The target is a bacterial chalcone isomerase domain-containing protein.

Target sequence: MPLPGWVETSASCGRGTFSLFFFDIYHAALFAPDGRYDGTAPYALKLSYMRDVSSKLIVNASVDEMRRQGINDEAKLAEWTDWMEQNFPNMQNGDDAVMVALEDGGMALYHNQIKLGKTDDPAFTKAFFSIWLADNALKPKLSRQLRGLGAG

Starting minibinder sequence: SDEDEAEFEKLFEEAEERFKDNPSIKEMLRAIARELRRLFRKESKAYDEIYREVIQVIREILENGGGNLSDIQFALQFILDELRKAAKAASQ

Backbone model:
């Protein structure tokens, strides 16, 4: 399945940069068919990497953030970790990752426009997108930027 | 230089003390310091850029960022990965 046509062809819902101190790691942009995010699928998050980041670091950081946001079910976290380890590539400077929240409640993952995997798990999909989109995300300003919300 | 090395050792000693109760962060700081010592002895131009960036991050952690452990852990692991890649490239 190719990327949905509304990824990049619509105006983004919002965008910003994920930085670790002054290391800019990737530019993030959120897309939806009508250019507005209301929390309902479908929508897509595009990460345009500006640094090389290993898949191991990406998986570990994702799981850490899920725990910080309150996910305590270790059996579920282990299951989701396994999926991410099997599907997440090492990212290189210039690579794109696109995650699409699907209307069926699942998520599809793309790397440089090539589909890498799909999950049907709605709990995982919600937890994963919350890494960027939750009010209490690690980068709350970026979360608001992505969702098209003002500083307020 | 001798002044840079003294500043580096003092800074990392302070950082390790700050995080003495967090074994994961303390271990990463020690690993970063070891990689920097190795690269410093080679005196490459690439080392100077990496060194300045790392020192600046450690200073920011000590001055402003000690409260966000997830951000610190991510940044330190990213730095360690970068230093190990630089060391591997320098050995080829």

Every structure and every change in binding described here is a computed prediction, with nothing measured.

Q: Will the target be bound less tightly after the binder mutations D71N, F74M, A75W and Q77H?

A: Yes, far less tightly, by prediction. In the starting design, these helix 4 positions form a salt bridge to target K139 (D71) and touch target F18, L20, L57 and A61 (F74), F21 (A75) and L57 (Q77). The variant cannot be placed reliably, so its contacts are unknown. Losing the charge or forcing in a bulky tryptophan could be responsible.

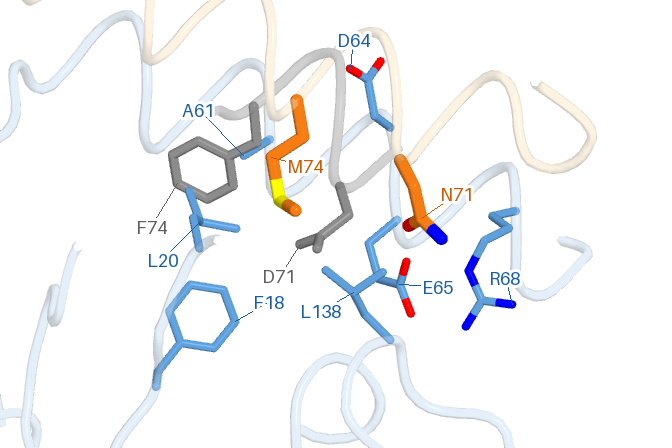
F74M and D71N near target F18, L20, A61 and L138, with old side chains gray, new ones orange and target residues blue. Only one of the repeated predictions is pictured each time, with dashes for its possible hydrogen bonds; only those that persist from model to model count as bonds in the text.

Q: Would the E53D, V57I, E60V, F74M variant bind less well than the parent sequence, still the starting design?

A: Yes, it is predicted to bind much less well. On helix 3, binder position 53 loses target F23 and position 60 loses F22, while I57 still meets F21, F22 and F23. Binder M74 keeps target L20 and L57 but gives up F18 and A61. The binder shifts, breaking the K139 salt bridge, and new hydrogen bonds from its S70 to target D64 apparently cannot compensate.

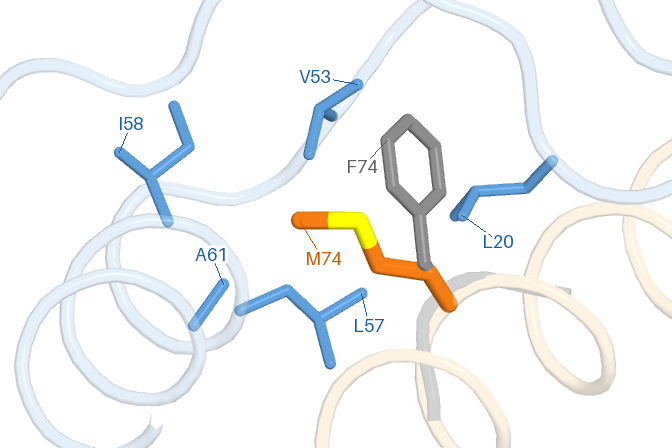
F74M near target L20, L57 and A61, with the old binder laid onto the new pose.

Q: How do V57F, I61F, A75M and I79L affect affinity?

A: Predicted affinity falls steeply. The original side chains all lie against the target's run of phenylalanines, F21 to F23, and no dependable binding arrangement emerges for the variant. The replacements are all hydrophobic, but most are larger, so they may overfill the space around those rings.

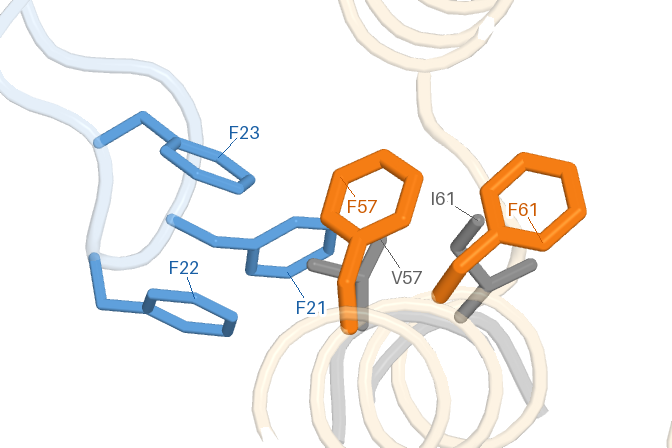
V57F and I61F beside target F21, F22 and F23.

Q: If I introduce V57L, does binding go down?

A: No, modelled binding goes up. Binder L57 touches target F21, F22 and F23, just as valine does, so the list of partners does not explain the gain. Leucine reaches slightly farther and favors helices more, which may improve the fit. V57L joins the parent sequence.

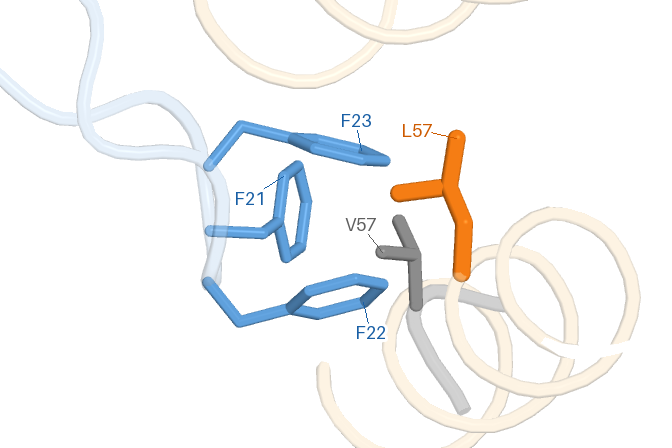
V57L beside target F21, F22 and F23.

Q: Weaker or stronger: the binder with D48P and D71E?

A: Stronger, in the prediction. Binder position 48, in helix 3, has no lasting target contact either way. At 71, the longer glutamate keeps the salt bridge to target K139, adds a hydrogen bond to the backbone of F21, and lies against L20 and F21. That reach is a plausible cause, though the proline is not tested separately. Both mutations are carried forward.

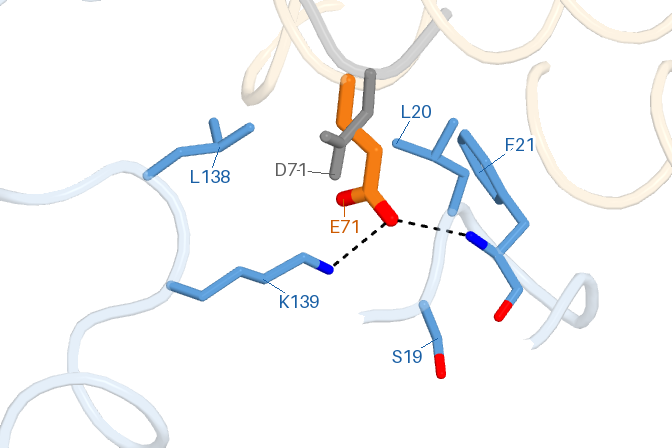
D71E near target L20, F21 and K139.

Q: Quick check on F78I: gain, loss or wash?

A: A predicted loss. Binder F78, in helix 4, rests against target F23, I25 and R51. Isoleucine keeps F23 and I25 and trades R51 for target L57, while the hydrogen bond from binder S70 to target D64 disappears. A flat aromatic ring probably covers this patch better than a smaller, branched side chain. F78 stays.

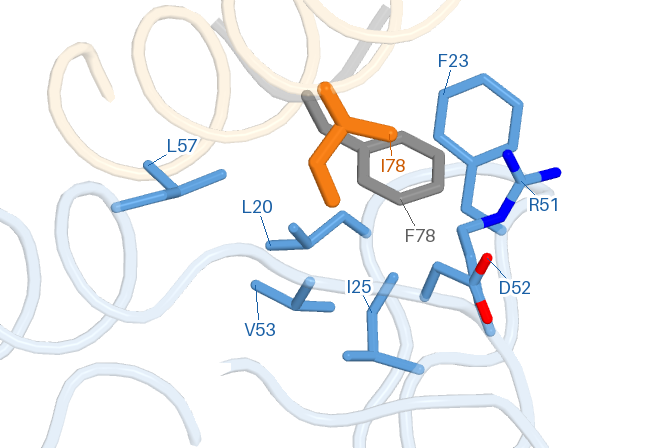
F78I near target F23, I25, R51 and L57.

Q: Will the target be held less tightly after Q56M and F74V?

A: Yes, the computed binding is looser. Binder position 56 touches target F22 with either residue. At 74, valine keeps target L20 and A61 but no longer reaches D64, and the S70 hydrogen bond to D64 goes too. Valine may be too short here, although Q56M could contribute. Neither is kept.

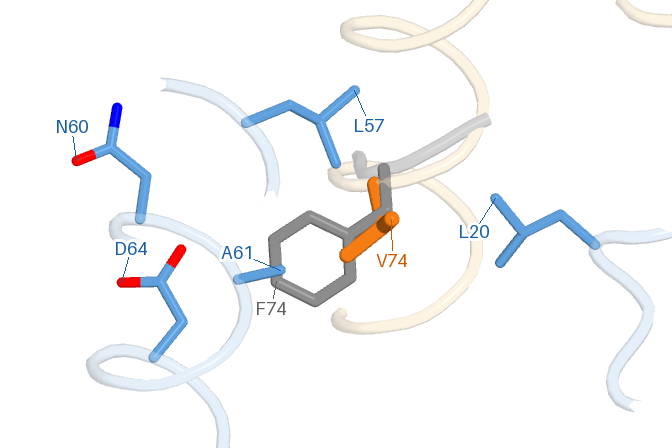
F74V near target L20, A61 and D64.

Q: Would a variant with F40K, F78Y, E82Q and K85M bind less well than the parent sequence?

A: No, it is expected to bind better. Binder Y78 keeps target F23 and I25, leaves R51, and adds L20 and L57. Farther along helix 4, Q82 swaps a salt bridge with target R51 for a hydrogen bond to the backbone of D52, and M85 replaces a salt bridge to D52 with simple contact. Binder Q77 and D81 gain hydrogen bonds to target D64 and the S54 backbone, respectively, while S70 loses its bond to D64. Position 40, in helix 2, makes no steady contact. Helix 4 may be seated better, but no single mutation can take the credit. All four enter the parent sequence.

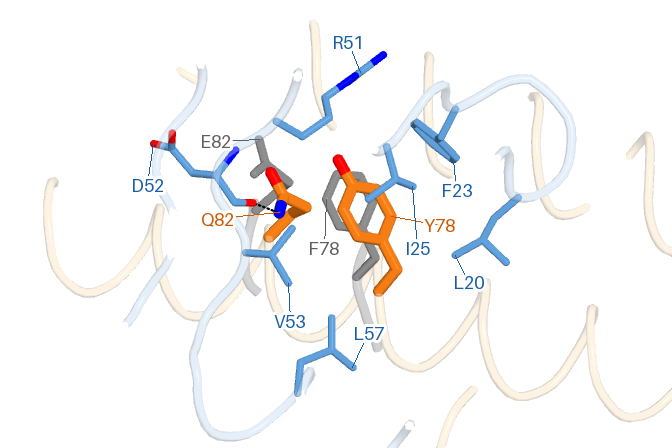
F78Y and E82Q near target L20, F23, I25, R51, D52 and L57.

Q: What do E60I, S70F, E71L and F74L do to affinity?

A: Affinity is predicted to drop sharply, and the complex cannot be modelled with confidence. In the parent sequence, binder E60 touches target F22, S70 only grazes R68 and L138, and F74 sits among F18, L20, L57, A61 and L138. Leucine at 71 can form neither the K139 salt bridge nor the hydrogen bond to F21. Replacing polar residues with greasy ones may be the problem.

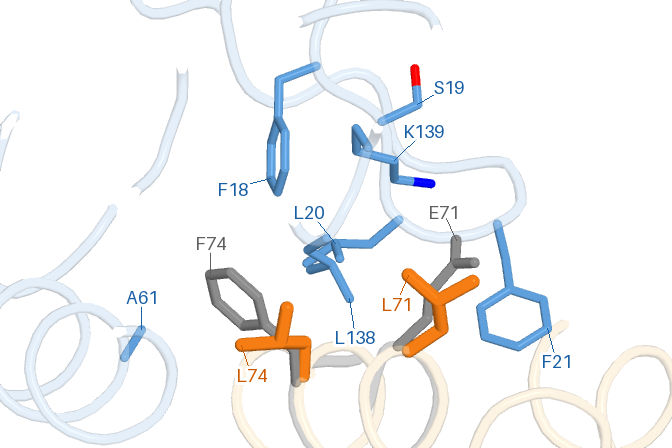
F74L and E71L near target F18, L20, F21 and K139, with the variant laid onto the earlier design's pose.

Q: So if I introduce F74L and A75S, does binding go down?

A: No, predicted binding holds steady. Binder L74 keeps target F18 and L20 but loses L57, A61 and L138, while S75 touches F21 as alanine does. Leucine seems to supply enough hydrophobic contact, suggesting that F74L alone does not account for the previous design's drop. The parent sequence is unchanged.

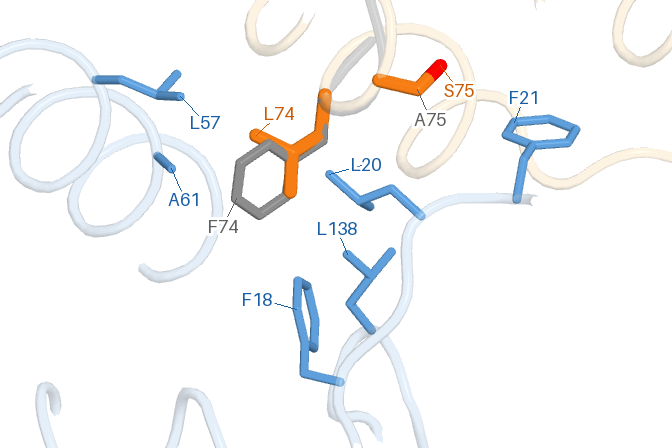
F74L and A75S near target F18, L20 and F21.

Q: Weaker or stronger: the binder with A75I?

A: Weaker, as modelled. Alanine touches only target F21, and isoleucine adds L20 and F23. However, binder E71 loses its contact and backbone hydrogen bond with F21, and F74 loses target F18. The extra bulk seems to displace its neighbors, so touching more residues need not help. A75 stays.

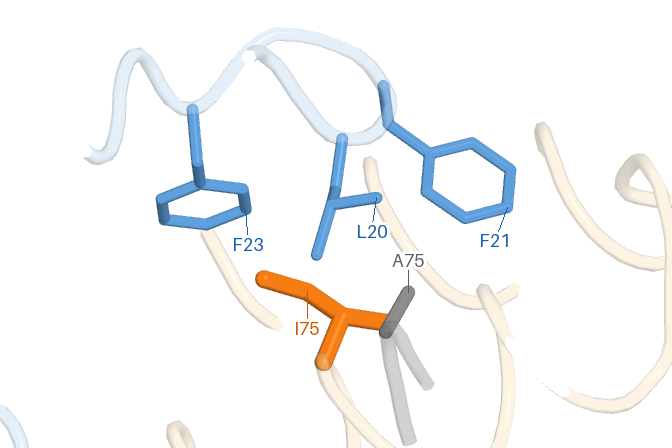
A75I beside target L20, F21 and F23.

Q: Gain, loss or wash for I79V?

A: A predicted wash. Both side chains, on binder helix 4, touch target F23, so isoleucine's extra carbon appears dispensable. The parent sequence keeps I79.

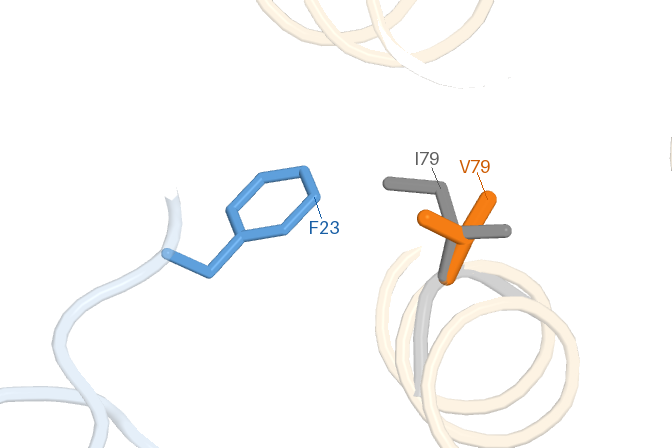
I79V beside target F23.

Q: Will the target be bound less tightly after F12M and E13A?

A: No, about equally tightly, by prediction. Both positions lie in binder helix 1 and have no steady target contact before or after, which fits the lack of effect. Neither mutation is carried forward.

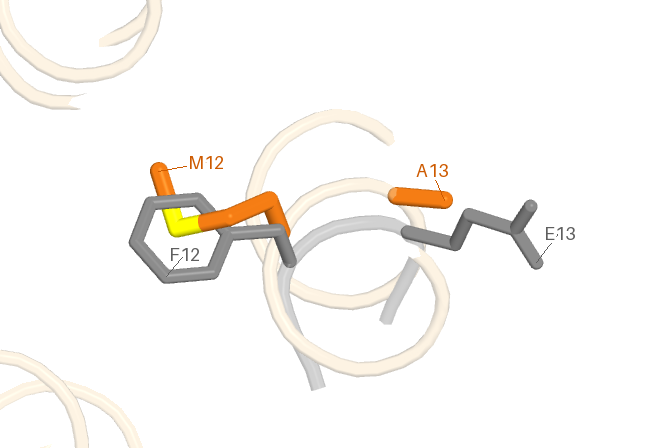
F12M and E13A, with no target residue close enough to be drawn.

Q: Would the Q56N, L57I, F74Q, M85S variant bind less well than the parent sequence?

A: Yes, far less well in the model. Binder N56 only brushes target F22, I57 loses F21, and S85 no longer holds contact with D52. Q74 keeps target L20 and A61 but loses F18, L57 and L138, putting a polar amide in a hydrophobic patch. The salt bridge from binder E53 to target R51 also goes. The damage is probably shared, and the design is dropped.

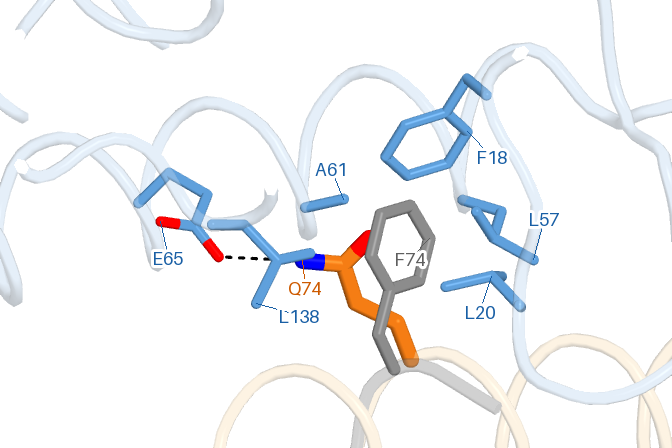
F74Q near target F18, L20, L57, A61 and L138.

Q: What is the effect of Q77D on affinity?

A: There is no discernible effect on predicted affinity. Binder Q77 hydrogen-bonds to target D64, whereas aspartate puts a negative charge beside that acid. This looks unfavorable, and the contacts do not explain why it is tolerated. Q77 stays.

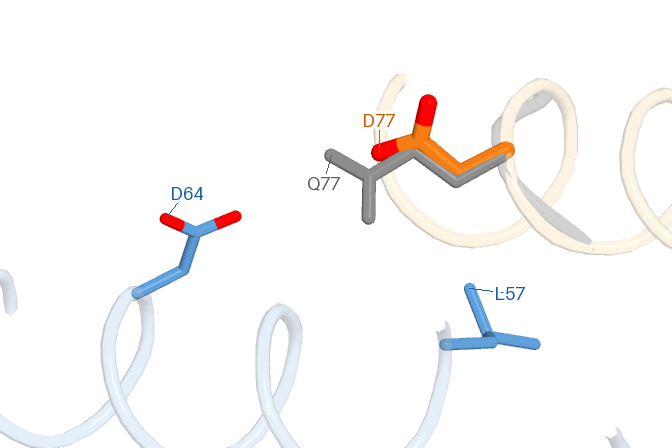
Q77D near target L57 and D64.

Q: If I introduce L57A, E71K, I72V and F74L, does binding go down?

A: Yes, computed binding drops. Binder A57 loses target F21, and V72 now scarcely reaches it. K71 gives up the hydrogen bond to F21 and, though it touches L138, faces target K139 with a like charge. L74 keeps F18, L20 and A61. Since F74L is tolerated alongside A75S, the looser hold on F21 and the reversed charge are likelier causes. None is kept.

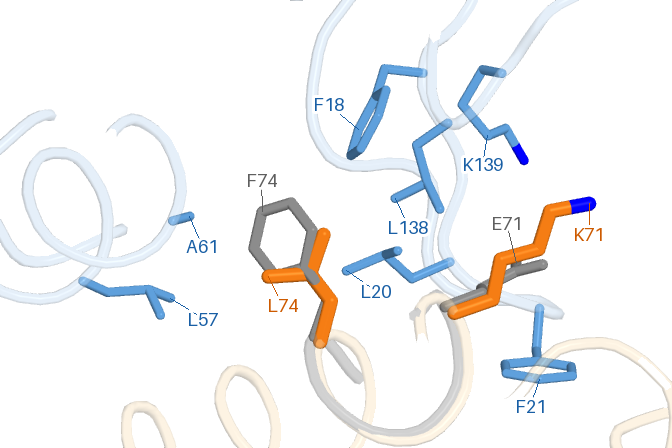
F74L and E71K near target F18, L20, F21 and K139.

Q: Weaker or stronger: the binder with E53D, E71D, F74L and Y78F?

A: Neither, according to the prediction. Binder D53 loses the salt bridge to target R51 but adds F22 to its F23 contact. D71 keeps only the K139 salt bridge, and L74 only F18 and L20. F78 retains the tyrosine's partners and adds R51. In this combination, the tyrosine hydroxyl and the hydrogen bond to F21 seem dispensable, a reason not to credit the earlier gains to them alone. The parent sequence stands.

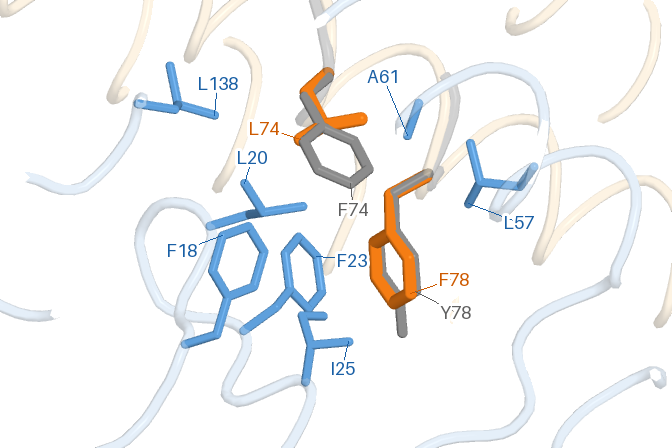
Y78F and F74L near target F18, L20, F23, I25 and L57.

Q: Quick check on Q56T, I61L, F74M and I79N: gain, loss or wash?

A: A loss, as computed. Binder T56, L61 and N79 still touch target F22, F21 and F23, respectively, but N79 now sets a polar group against an aromatic ring. M74 loses target F18 and L57, and binder Y78 loses L20. Poorer hydrophobic packing is a reasonable inference, though no one mutation is isolated.

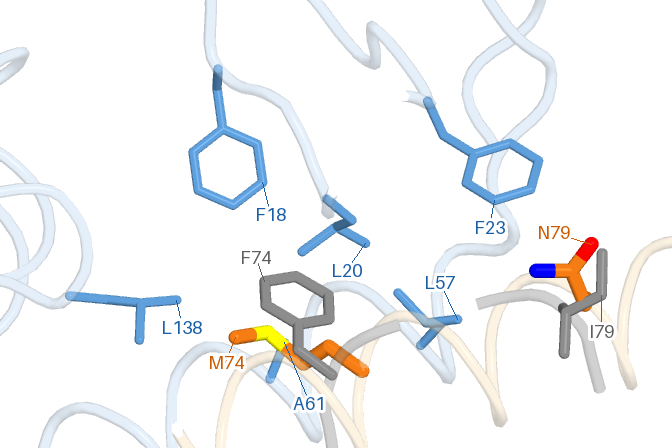
F74M and I79N near target F18, L20, F23 and L57.

The best design overall carries F40K, D48P, V57L, D71E, F78Y, E82Q and K85M. It is predicted to bind far better than the starting design, with a confidently modelled interface.

Final sequence: SDEDEAEFEKLFEEAEERFKDNPSIKEMLRAIARELRRLKRKESKAYPEIYREVIQLIREILENGGGNLSEIQFALQYILDQLRMAAKAASQ

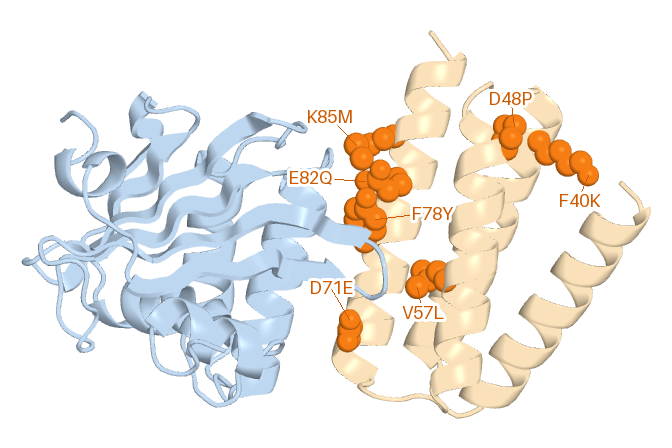
The whole final complex, with the target pale blue, the binder pale orange and side chains that differ from the start as orange spheres.

The predictions favor a binder whose helices 3 and 4 fit closely around target F21, F22 and F23. That means leucine at binder position 57, aliphatic side chains at 61, 72 and 79, and a small residue, alanine or serine, at 75. Position 74 suits phenylalanine or leucine against target F18 and L20, and 78 suits an aromatic ring against F23 and I25.

Around this core, the predictions favor an acid at binder position 71, facing target K139. The best design also has D81, Q82 and M85 along target D52 to S54, though their separate contributions are unknown. Position 77 tolerates aspartate, and 79 tolerates valine.

The clearest things to avoid are isoleucine at binder positions 75 and 78, each of which lowers predicted binding by itself. Removing or reversing the charge at 71, putting valine, methionine or glutamine at 74, and crowding target F21 with large rings also look unfavorable, although that evidence comes only from designs with several mutations.